Editing a minibinder against a Nautilia peptidoglycan peptidase

The binder covered a surface of the Nautilia peptidoglycan peptidase made of a short helix rich in leucine and methionine, loops bearing aromatic, aliphatic and acidic side chains, and an edge marked by an arginine. The binder was a 72-residue helical miniprotein. All structures and binding outcomes here were computational predictions, not experimental measurements.

Target sequence: MESKYKKIILPFLFFLLHANPTLKTGDIILRKEKNLLSDMFSQIDPCGYSHAGIIVIKDKIPYVLNIEYETTGKNLKLIKMKNFLSSTSKYIILSPNFKLDNKKLQNIINSIQKENIKFDIELSLNNKKLYCTELVDYIYYKLIHKHIYAYLYDFRNKKIITVKSLLKSKYFFKIK

Starting binder sequence: YTFSQIKKILLKLSQSKNPKGDKEFFEIVFQLNYMERKNKEKDKKELKKISKKLQKLIKELGIDDDDFEFVV

Structure prediction before any mutation:
Amino acid sequence: MESKYKKIILPFLFFLLHANPTLKTGDIILRKEKNLLSDMFSQIDPCGYSHAGIIVIKDKIPYVLNIEYETTGKNLKLIKMKNFLSSTSKYIILSPNFKLDNKKLQNIINSIQKENIKFDIELSLNNKKLYCTELVDYIYYKLIHKHIYAYLYDFRNKKIITVKSLLKSKYFFKIK
Amino acid sequence: YTFSQIKKILLKLSQSKNPKGDKEFFEIVFQLNYMERKNKEKDKKELKKISKKLQKLIKELGIDDDDFEFVV
């Protein structure tokens, strides 16, 4: 049953499944935290991940643009992907299934970094503050004028964008 | 309350559908999560502040402290 092309194709297919993905600015990264938020989302809208950010490639180095609650200093941060993943047990990377306008996306990211956006502890949509999943959707809404989340989750009389809602987005596919 | 006790109480409260005190609830959630991210789980001063806020929230919700068996 081992044909010549089947033997060549099989090792090549196996290599592709285990190869590191080529990352680009705009890829979404989800990580699992070992903390209260991870425990809480495991109970209400589970998907195995608890935090989201957008990959930004600078000089061939992957960074993650993300927002976290901080009592002092800037909430919106651009940190090396290595550091973003240093405390996680697992992560996943989602890539858009449509062509990105890279220049427009970079301009949006640069503009948002200048806005000094604060973390949204109220988890409210459209209040000029952002939480992690809302940041990702906000950037893509500015880019394509469509919300990329799959659904809004009803949580304690609020509608929120969960990490699962990003994972289930029709605009993205898993690459890691 | 200790860090572990506060975390357990917050996880139980997160299962409630009662929207009363949601602003205070999320404020406490993110403050405790910040402590966890910064490895400050044993910061007595900060835990005392958070415990007072949590006790006030529990009282406003009409919940008896005894309903959290591990508090004692």

The binder's first helix lay along target Leu36, Asp39, Met40 and Gln43, and the following loop met target Arg156. Its second helix ran past target Leu123, Ile121 and Tyr69 to Glu68 and Glu70. Each step edited the incumbent, the best design so far, and was compared with it. Edits always refer to binder residues.

Step 1 was Ser14→Met/Glu27→Pro/Gln31→Glu/Tyr34→Phe. On the target, Ser14 had touched Met40, Glu27 Ile121, Gln31 Tyr69, and Tyr34 the stretch from Tyr69 to Thr71. The variant was expected to bind about as well, and the incumbent stayed. Met14 additionally reached target Phe41, Phe155 and Arg156, while the other three kept their partners. The extra packing may have been offset by placing proline in a helix.

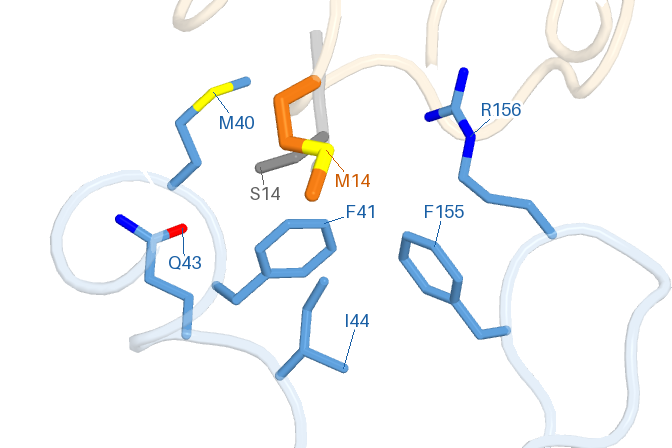
Ser14→Met near target Met40, Phe41 and Phe155, with the old side chain gray, the new one orange and target residues blue. Only one of the repeated predictions is pictured each time, with dashes for its possible hydrogen bonds; the text goes by what most predictions agree on, which may be fewer bonds.

Step 2, Phe25→Leu/Phe30→Leu, changed two rings in the second helix. Phe25 had rested on target Arg156, and Phe30 among target Leu37, Tyr69, Phe119, Ile121 and Leu123. The result was expected to be a weaker binder and was dropped. It could not be placed reliably on the target. Leucine may have been too small to replace one or both rings.

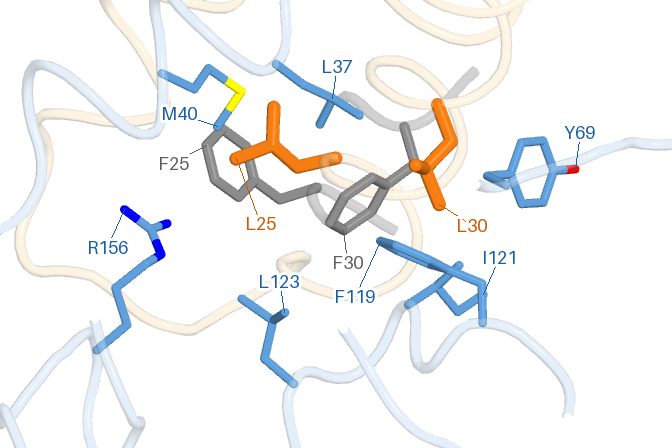
Phe30→Leu and Phe25→Leu with target Leu37, Tyr69, Phe119, Ile121, Leu123 and Arg156.

Step 3 made the single edit Gln15→Ile, where the glutamine had hydrogen-bonded to target Gln43. A stronger binder was expected, and it became the incumbent. Ile15 packed against Gln43, which now also formed hydrogen bonds with binder Ser14 and the backbone of Leu11. A nonpolar neighbour plausibly left the target amide free to engage the helix itself.

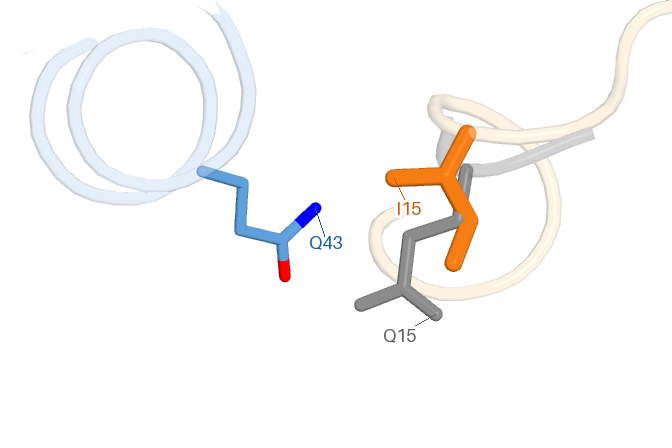
Gln15→Ile beside target Gln43.

Step 4 combined Pro19→Thr/Phe26→Leu/Tyr34→Met/Ile58→Leu. Pro19 had touched target Asn157, Phe26 target Leu123, Phe155 and Lys158, and Tyr34 target Tyr69 to Thr71. Ile58, in the third helix, had no lasting target contact. This design was expected to be a stronger binder, so all four edits were carried forward. Thr19 packed against target Arg156 and hydrogen-bonded to Asn157, something proline's side chain cannot do. Leu26 lay against target Glu122 and Leu123, Met34 kept the tyrosine's partners, and binder Asp22 gained a salt bridge to target Lys158. The new polar contacts may have helped, but no edit could be credited alone.

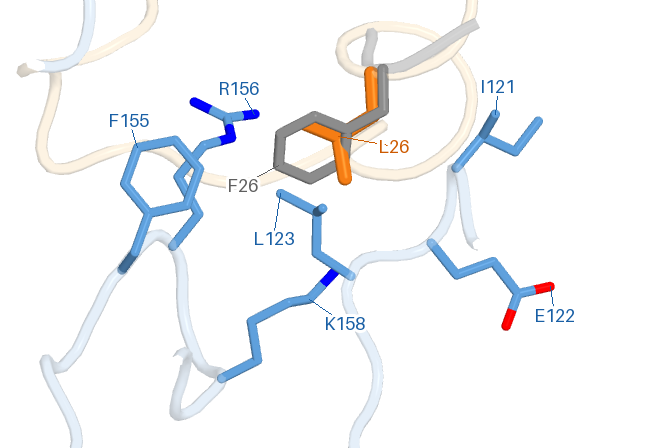
Phe26→Leu near target Glu122, Leu123, Phe155 and Lys158.

In step 5, Asn18→Leu replaced a loop residue that only grazed target Arg156. The variant was expected to be a weaker binder and was set aside. Leu18 did pack against the arginine, but binder Thr19 stopped doing so, and the Asp22 bridge to target Lys158 disappeared. Asparagine often supports turns, so leucine may have unsettled the loop.

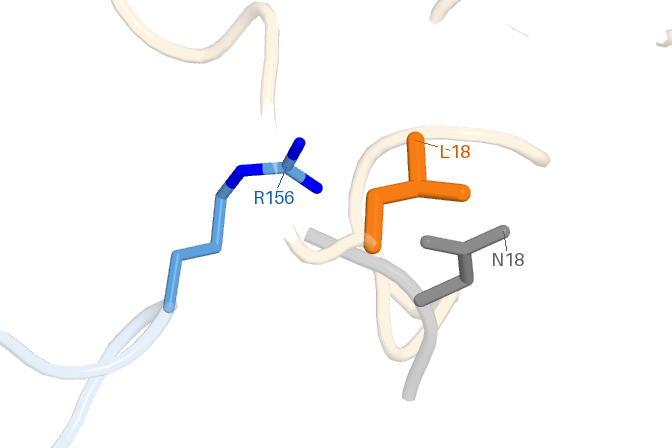
Asn18→Leu beside target Arg156.

Step 6 was Tyr1→Met/Leu26→Phe. Tyr1 had made no persistent target contact, and Leu26 had touched target Glu122 and Leu123. The pair was expected to give a stronger binder and entered the incumbent. Phe26 packed against target Leu123 and Phe155, and the backbones of binder Ser14 and Ser16 hydrogen-bonded to target Arg156, although the bridge to Lys158 was lost. Met1 stayed off the interface. The ring may have seated the loop better, but this step could not separate the edits.

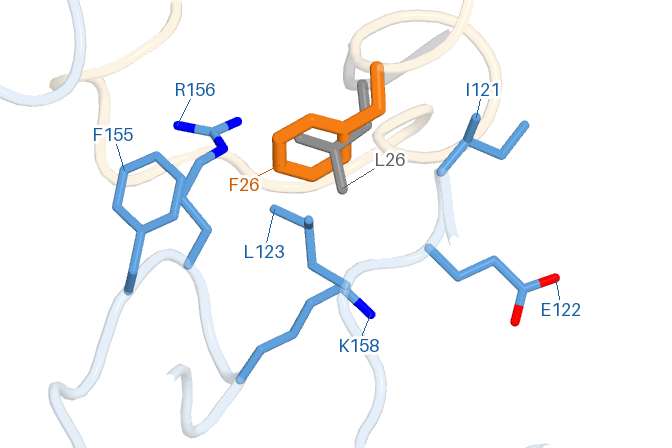
Leu26→Phe near target Leu123, Phe155 and Arg156.

Step 7 tried Leu10→Ile/Asp22→Gln/Val29→Phe/Arg37→Tyr. Leu10 had touched target Leu36, and Val29 target Leu36 and Met40. Asp22 had formed a salt bridge with target Arg156, and Arg37 with target Glu68 and Glu70. A much weaker binder was expected, and the incumbent held. Ile10 lost contact, Gln22 and Tyr37 offered hydrogen bonds in place of salt bridges, and Phe29 added target Leu37 while binder Ser14 left target Met40. Lost charge pairing and crowding by the new ring were both plausible causes.

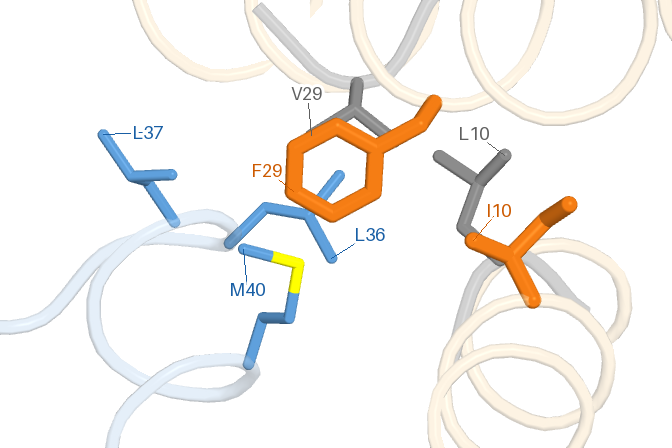
Val29→Phe and Leu10→Ile with target Leu36, Leu37 and Met40.

Step 8 applied Lys7→Ile/Glu27→Arg/Leu32→His/Glu36→Leu. Lys7 had paired with target Asp39 and, like Leu32, packed against target Leu36. Glu27 had touched target Ile121, and binder Glu36 had met target Asn35 and hydrogen-bonded to the backbone of target Leu36. The variant was expected to be a far weaker binder and was discarded. No dependable complex emerged, though removing polar anchors around the target helix may have contributed.

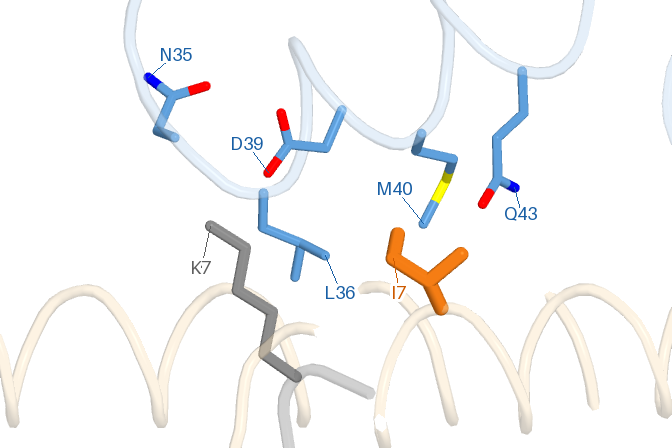
Lys7→Ile near target Leu36 and Asp39, with the variant superimposed on the incumbent's pose.

Step 9 was Lys12→Ala/Asn18→Asp/Asp22→Glu/Val72→Leu. Lys12 and Val72 had no regular target partner, while target Arg156 bonded to the Asn18 backbone and paired with Asp22. This too was expected to be a much weaker binder and was not kept. Glu22 retained the salt bridge, but Asp18 only brushed the arginine, and binder Ser14 lost its backbone bond to it. Keeping the charge pair did not suffice, perhaps because the loop's geometry mattered as well.

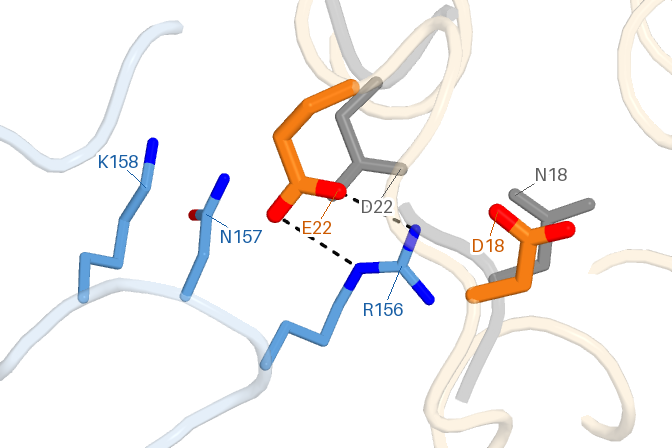
Asp22→Glu and Asn18→Asp near target Arg156, Asn157 and Lys158.

Step 10, Leu32→Glu, changed a side chain whose only target partner was Leu36. On its own, the edit was expected to make a far weaker binder, and it was rejected. Glu32 still touched target Leu36, but binder Lys7 lost its bridge to target Asp39, and Leu11 and Ser14 lost their hydrogen bonds to target Gln43. A carboxylate beside this hydrophobic side chain probably carried a desolvation cost and shifted the first helix.

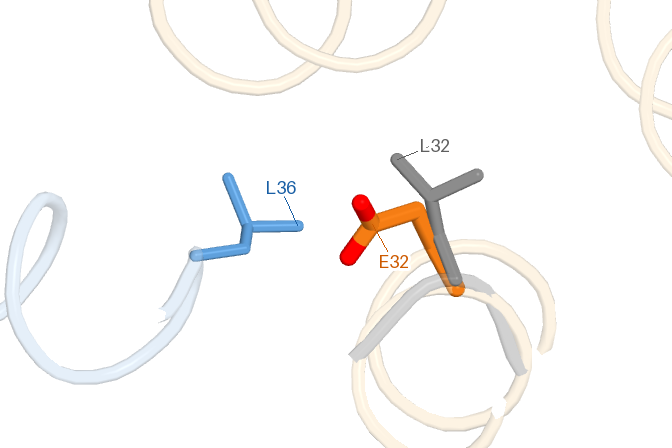
Leu32→Glu beside target Leu36.

Step 11 brought Lys7→Leu/Phe26→Val/Asn33→Leu/Arg37→Asn. Lys7 and Arg37 had supplied salt bridges to target Asp39, Glu68 and Glu70, and Phe26 had lain on target Leu123 and Phe155. Asn33 had hydrogen-bonded to the backbones of target Leu36 and Leu37. The variant was expected to be a much weaker binder, leaving the incumbent unchanged. Its placement was uncertain. Leucine side chains cannot make such polar bonds, but any of the edits could have been responsible.

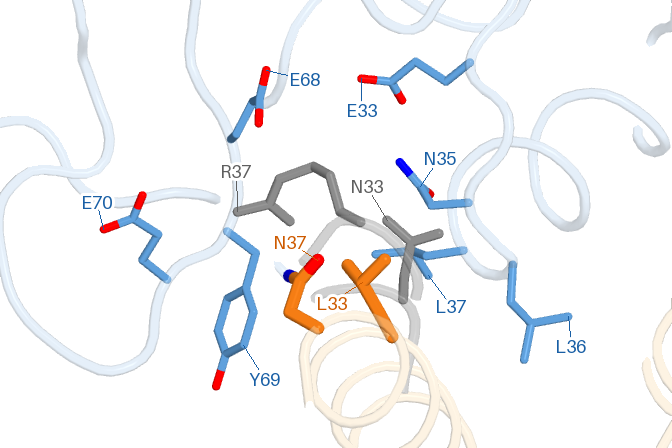
Asn33→Leu and Arg37→Asn near target Leu36, Leu37, Glu68 and Glu70.

Step 12 was Leu13→Pro/Ser14→Gly/Phe26→Ile/Arg37→Lys. The Leu13 and Ser14 backbones had bonded to target Arg156, with Ser14 also meeting target Met40 and Gln43. Phe26 had packed against target Leu123 and Phe155, and Arg37 had engaged target Glu68, Glu70 and the Tyr69 backbone. The design was expected to be a far weaker binder and was dropped. It yielded no trustworthy pose. Adjacent proline and glycine could have frayed the helix end that held the target arginine.

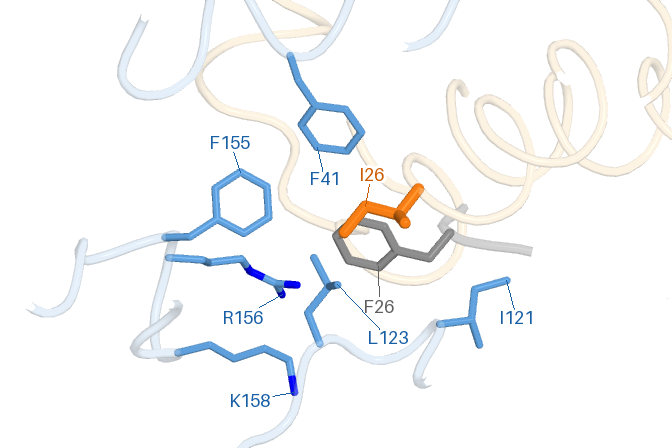
Phe26→Ile near target Leu123, Phe155 and Arg156.

Step 13 paired Phe30→Ile/Lys38→Gly. Phe30 had filled the patch formed by target Leu37, Tyr69, Phe119, Ile121 and Leu123, and Lys38 had formed a salt bridge with target Glu70. A much weaker binder was expected, so neither edit was kept. Ile30 reached only target Tyr69 and Ile121, Gly38 had no steady partner, and binder Phe26 slipped off target Leu123. As in step 2, a smaller residue probably underfilled the patch, though the lost bridge and glycine's flexibility could also have mattered.

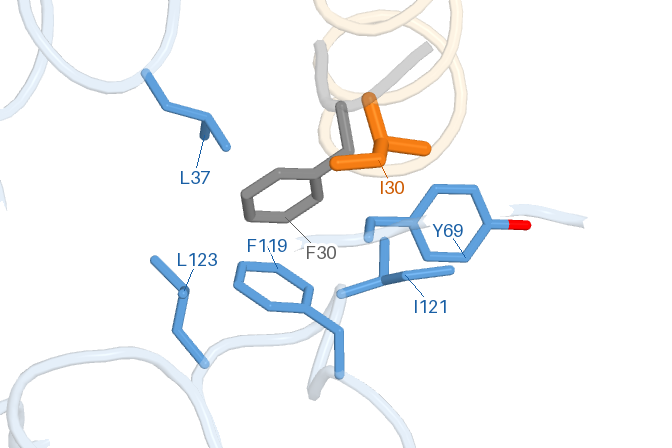
Phe30→Ile among target Leu37, Tyr69, Phe119, Ile121 and Leu123.

Step 14 made Phe26→Leu alone, replacing the ring that lay on target Leu123 and Phe155. Expected binding was essentially unchanged, and the incumbent kept its phenylalanine. Leu26 returned to target Glu122 and Leu123. The bridge from binder Asp22 to target Lys158 reappeared, while binder Ser14 and Ser16 lost their backbone bonds to target Arg156. The two arrangements seemed to balance, so the gain in step 6 could not be assigned to Phe26 alone, and the contacts left it unexplained.

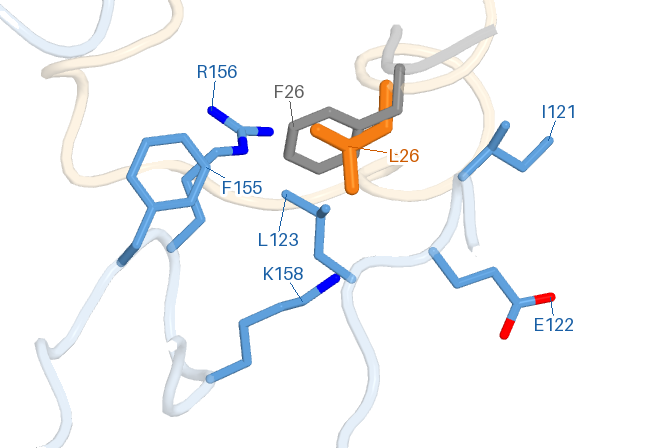
Phe26→Leu with target Glu122, Leu123, Phe155 and Lys158.

Step 15 was Leu11→Ser/Thr19→Gln. Leu11 had spanned target Leu36, Asp39, Met40 and Gln43, and Thr19 had met target Arg156 and Asn157. The variant was expected to be a far weaker binder and was set aside. Gln19 preserved the threonine's contacts, but Ser11 touched only target Met40, and binder Arg37 came close to the like charge of target Lys77. Lost packing at position 11 was the likelier cause, though it was not isolated.

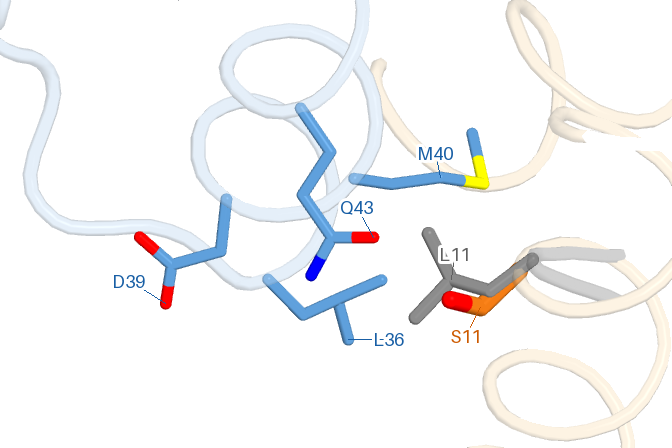
Leu11→Ser against target Leu36, Asp39, Met40 and Gln43.

Step 16 tried Leu10→Phe/Phe25→Ala/Phe26→Gln/Lys38→Pro. On the target, Leu10 had touched Leu36, Phe25 Arg156, and Phe26 Leu123 and Phe155, while Lys38 had paired with Glu70. The edits were expected to produce a much weaker binder and were discarded. The model settled on no clear binding mode. Removing two neighbouring rings and putting proline in the helix could each have hurt.

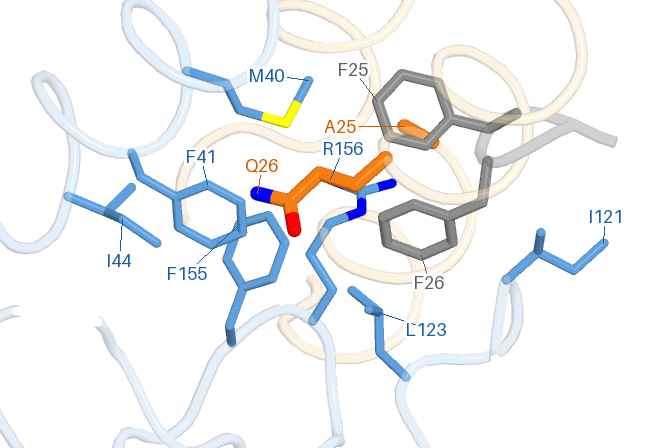
Phe26→Gln and Phe25→Ala near target Leu123, Phe155 and Arg156, with the variant overlaid on the incumbent's pose.

Step 17 was Leu10→Asp/Leu11→Ile/Phe25→Met/Met34→Leu. Both leucines had packed against target Leu36, with Leu11 extending to target Asp39, Met40 and Gln43. Phe25 had rested on target Arg156, and Met34 on target Tyr69 to Thr71. A far weaker binder was expected, and the incumbent stood. The pose was unreliable, but Asp10 may have repeated the problem of step 10 by placing an acid near target Leu36.

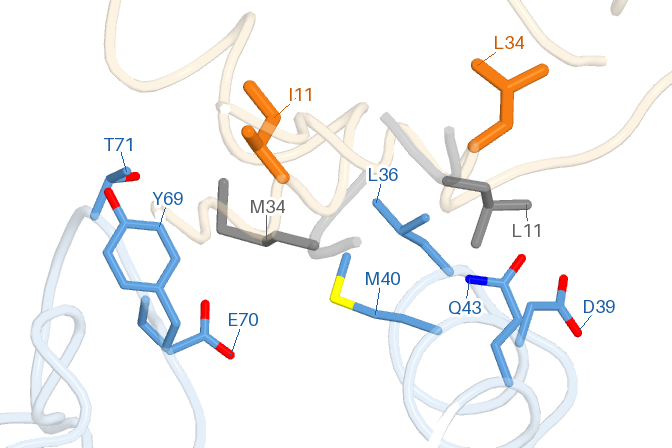
Leu11→Ile and Met34→Leu near target Leu36, Met40, Tyr69 and Glu70, with the variant superimposed on the incumbent's pose.

The best design overall was the incumbent from step 6, carrying Tyr1→Met/Gln15→Ile/Pro19→Thr/Tyr34→Met/Ile58→Leu. It was expected to be a much stronger binder than the start, and its interface was modelled with confidence.

Final binder sequence: MTFSQIKKILLKLSISKNTKGDKEFFEIVFQLNMMERKNKEKDKKELKKISKKLQKLLKELGIDDDDFEFVV

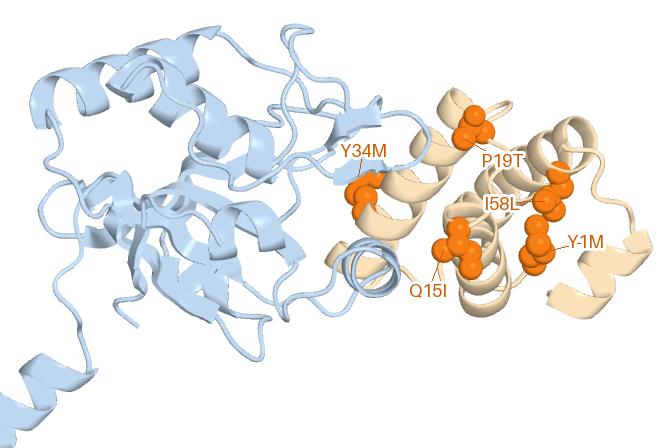
The final complex, with the target pale blue, the binder pale orange and side chains that differ from the start as orange spheres.

The predictions favored nonpolar cover for the target helix, with binder Leu10, Leu11, Val29 and Leu32 around target Leu36 and Met40, and Ile15 against target Gln43. They favored a large ring at binder position 30 in the patch around target Tyr69 and Ile121, while position 26 accepted phenylalanine or leucine. At target Arg156, the favored arrangement was a loop offering backbone hydrogen bonds, with binder Asn18, Thr19, Asp22 and Phe25 around it. Binder Lys7, Arg37 and Lys38 matched target Asp39, Glu68 and Glu70, and binder Asn33 and Glu36 bonded to the backbone of the target helix.

Single edits supported the preferences at binder positions 15, 18, 26 and 32, and the rest depended on contacts and combined edits. The predictions argued most clearly against an acid at position 32 and leucine at position 18. More tentatively, they argued against shrinking Leu11, Phe25 or Phe30, removing the salt bridges to Asp39, Glu68 and Glu70 on the target, or putting proline or glycine near the ends of the contacting helices.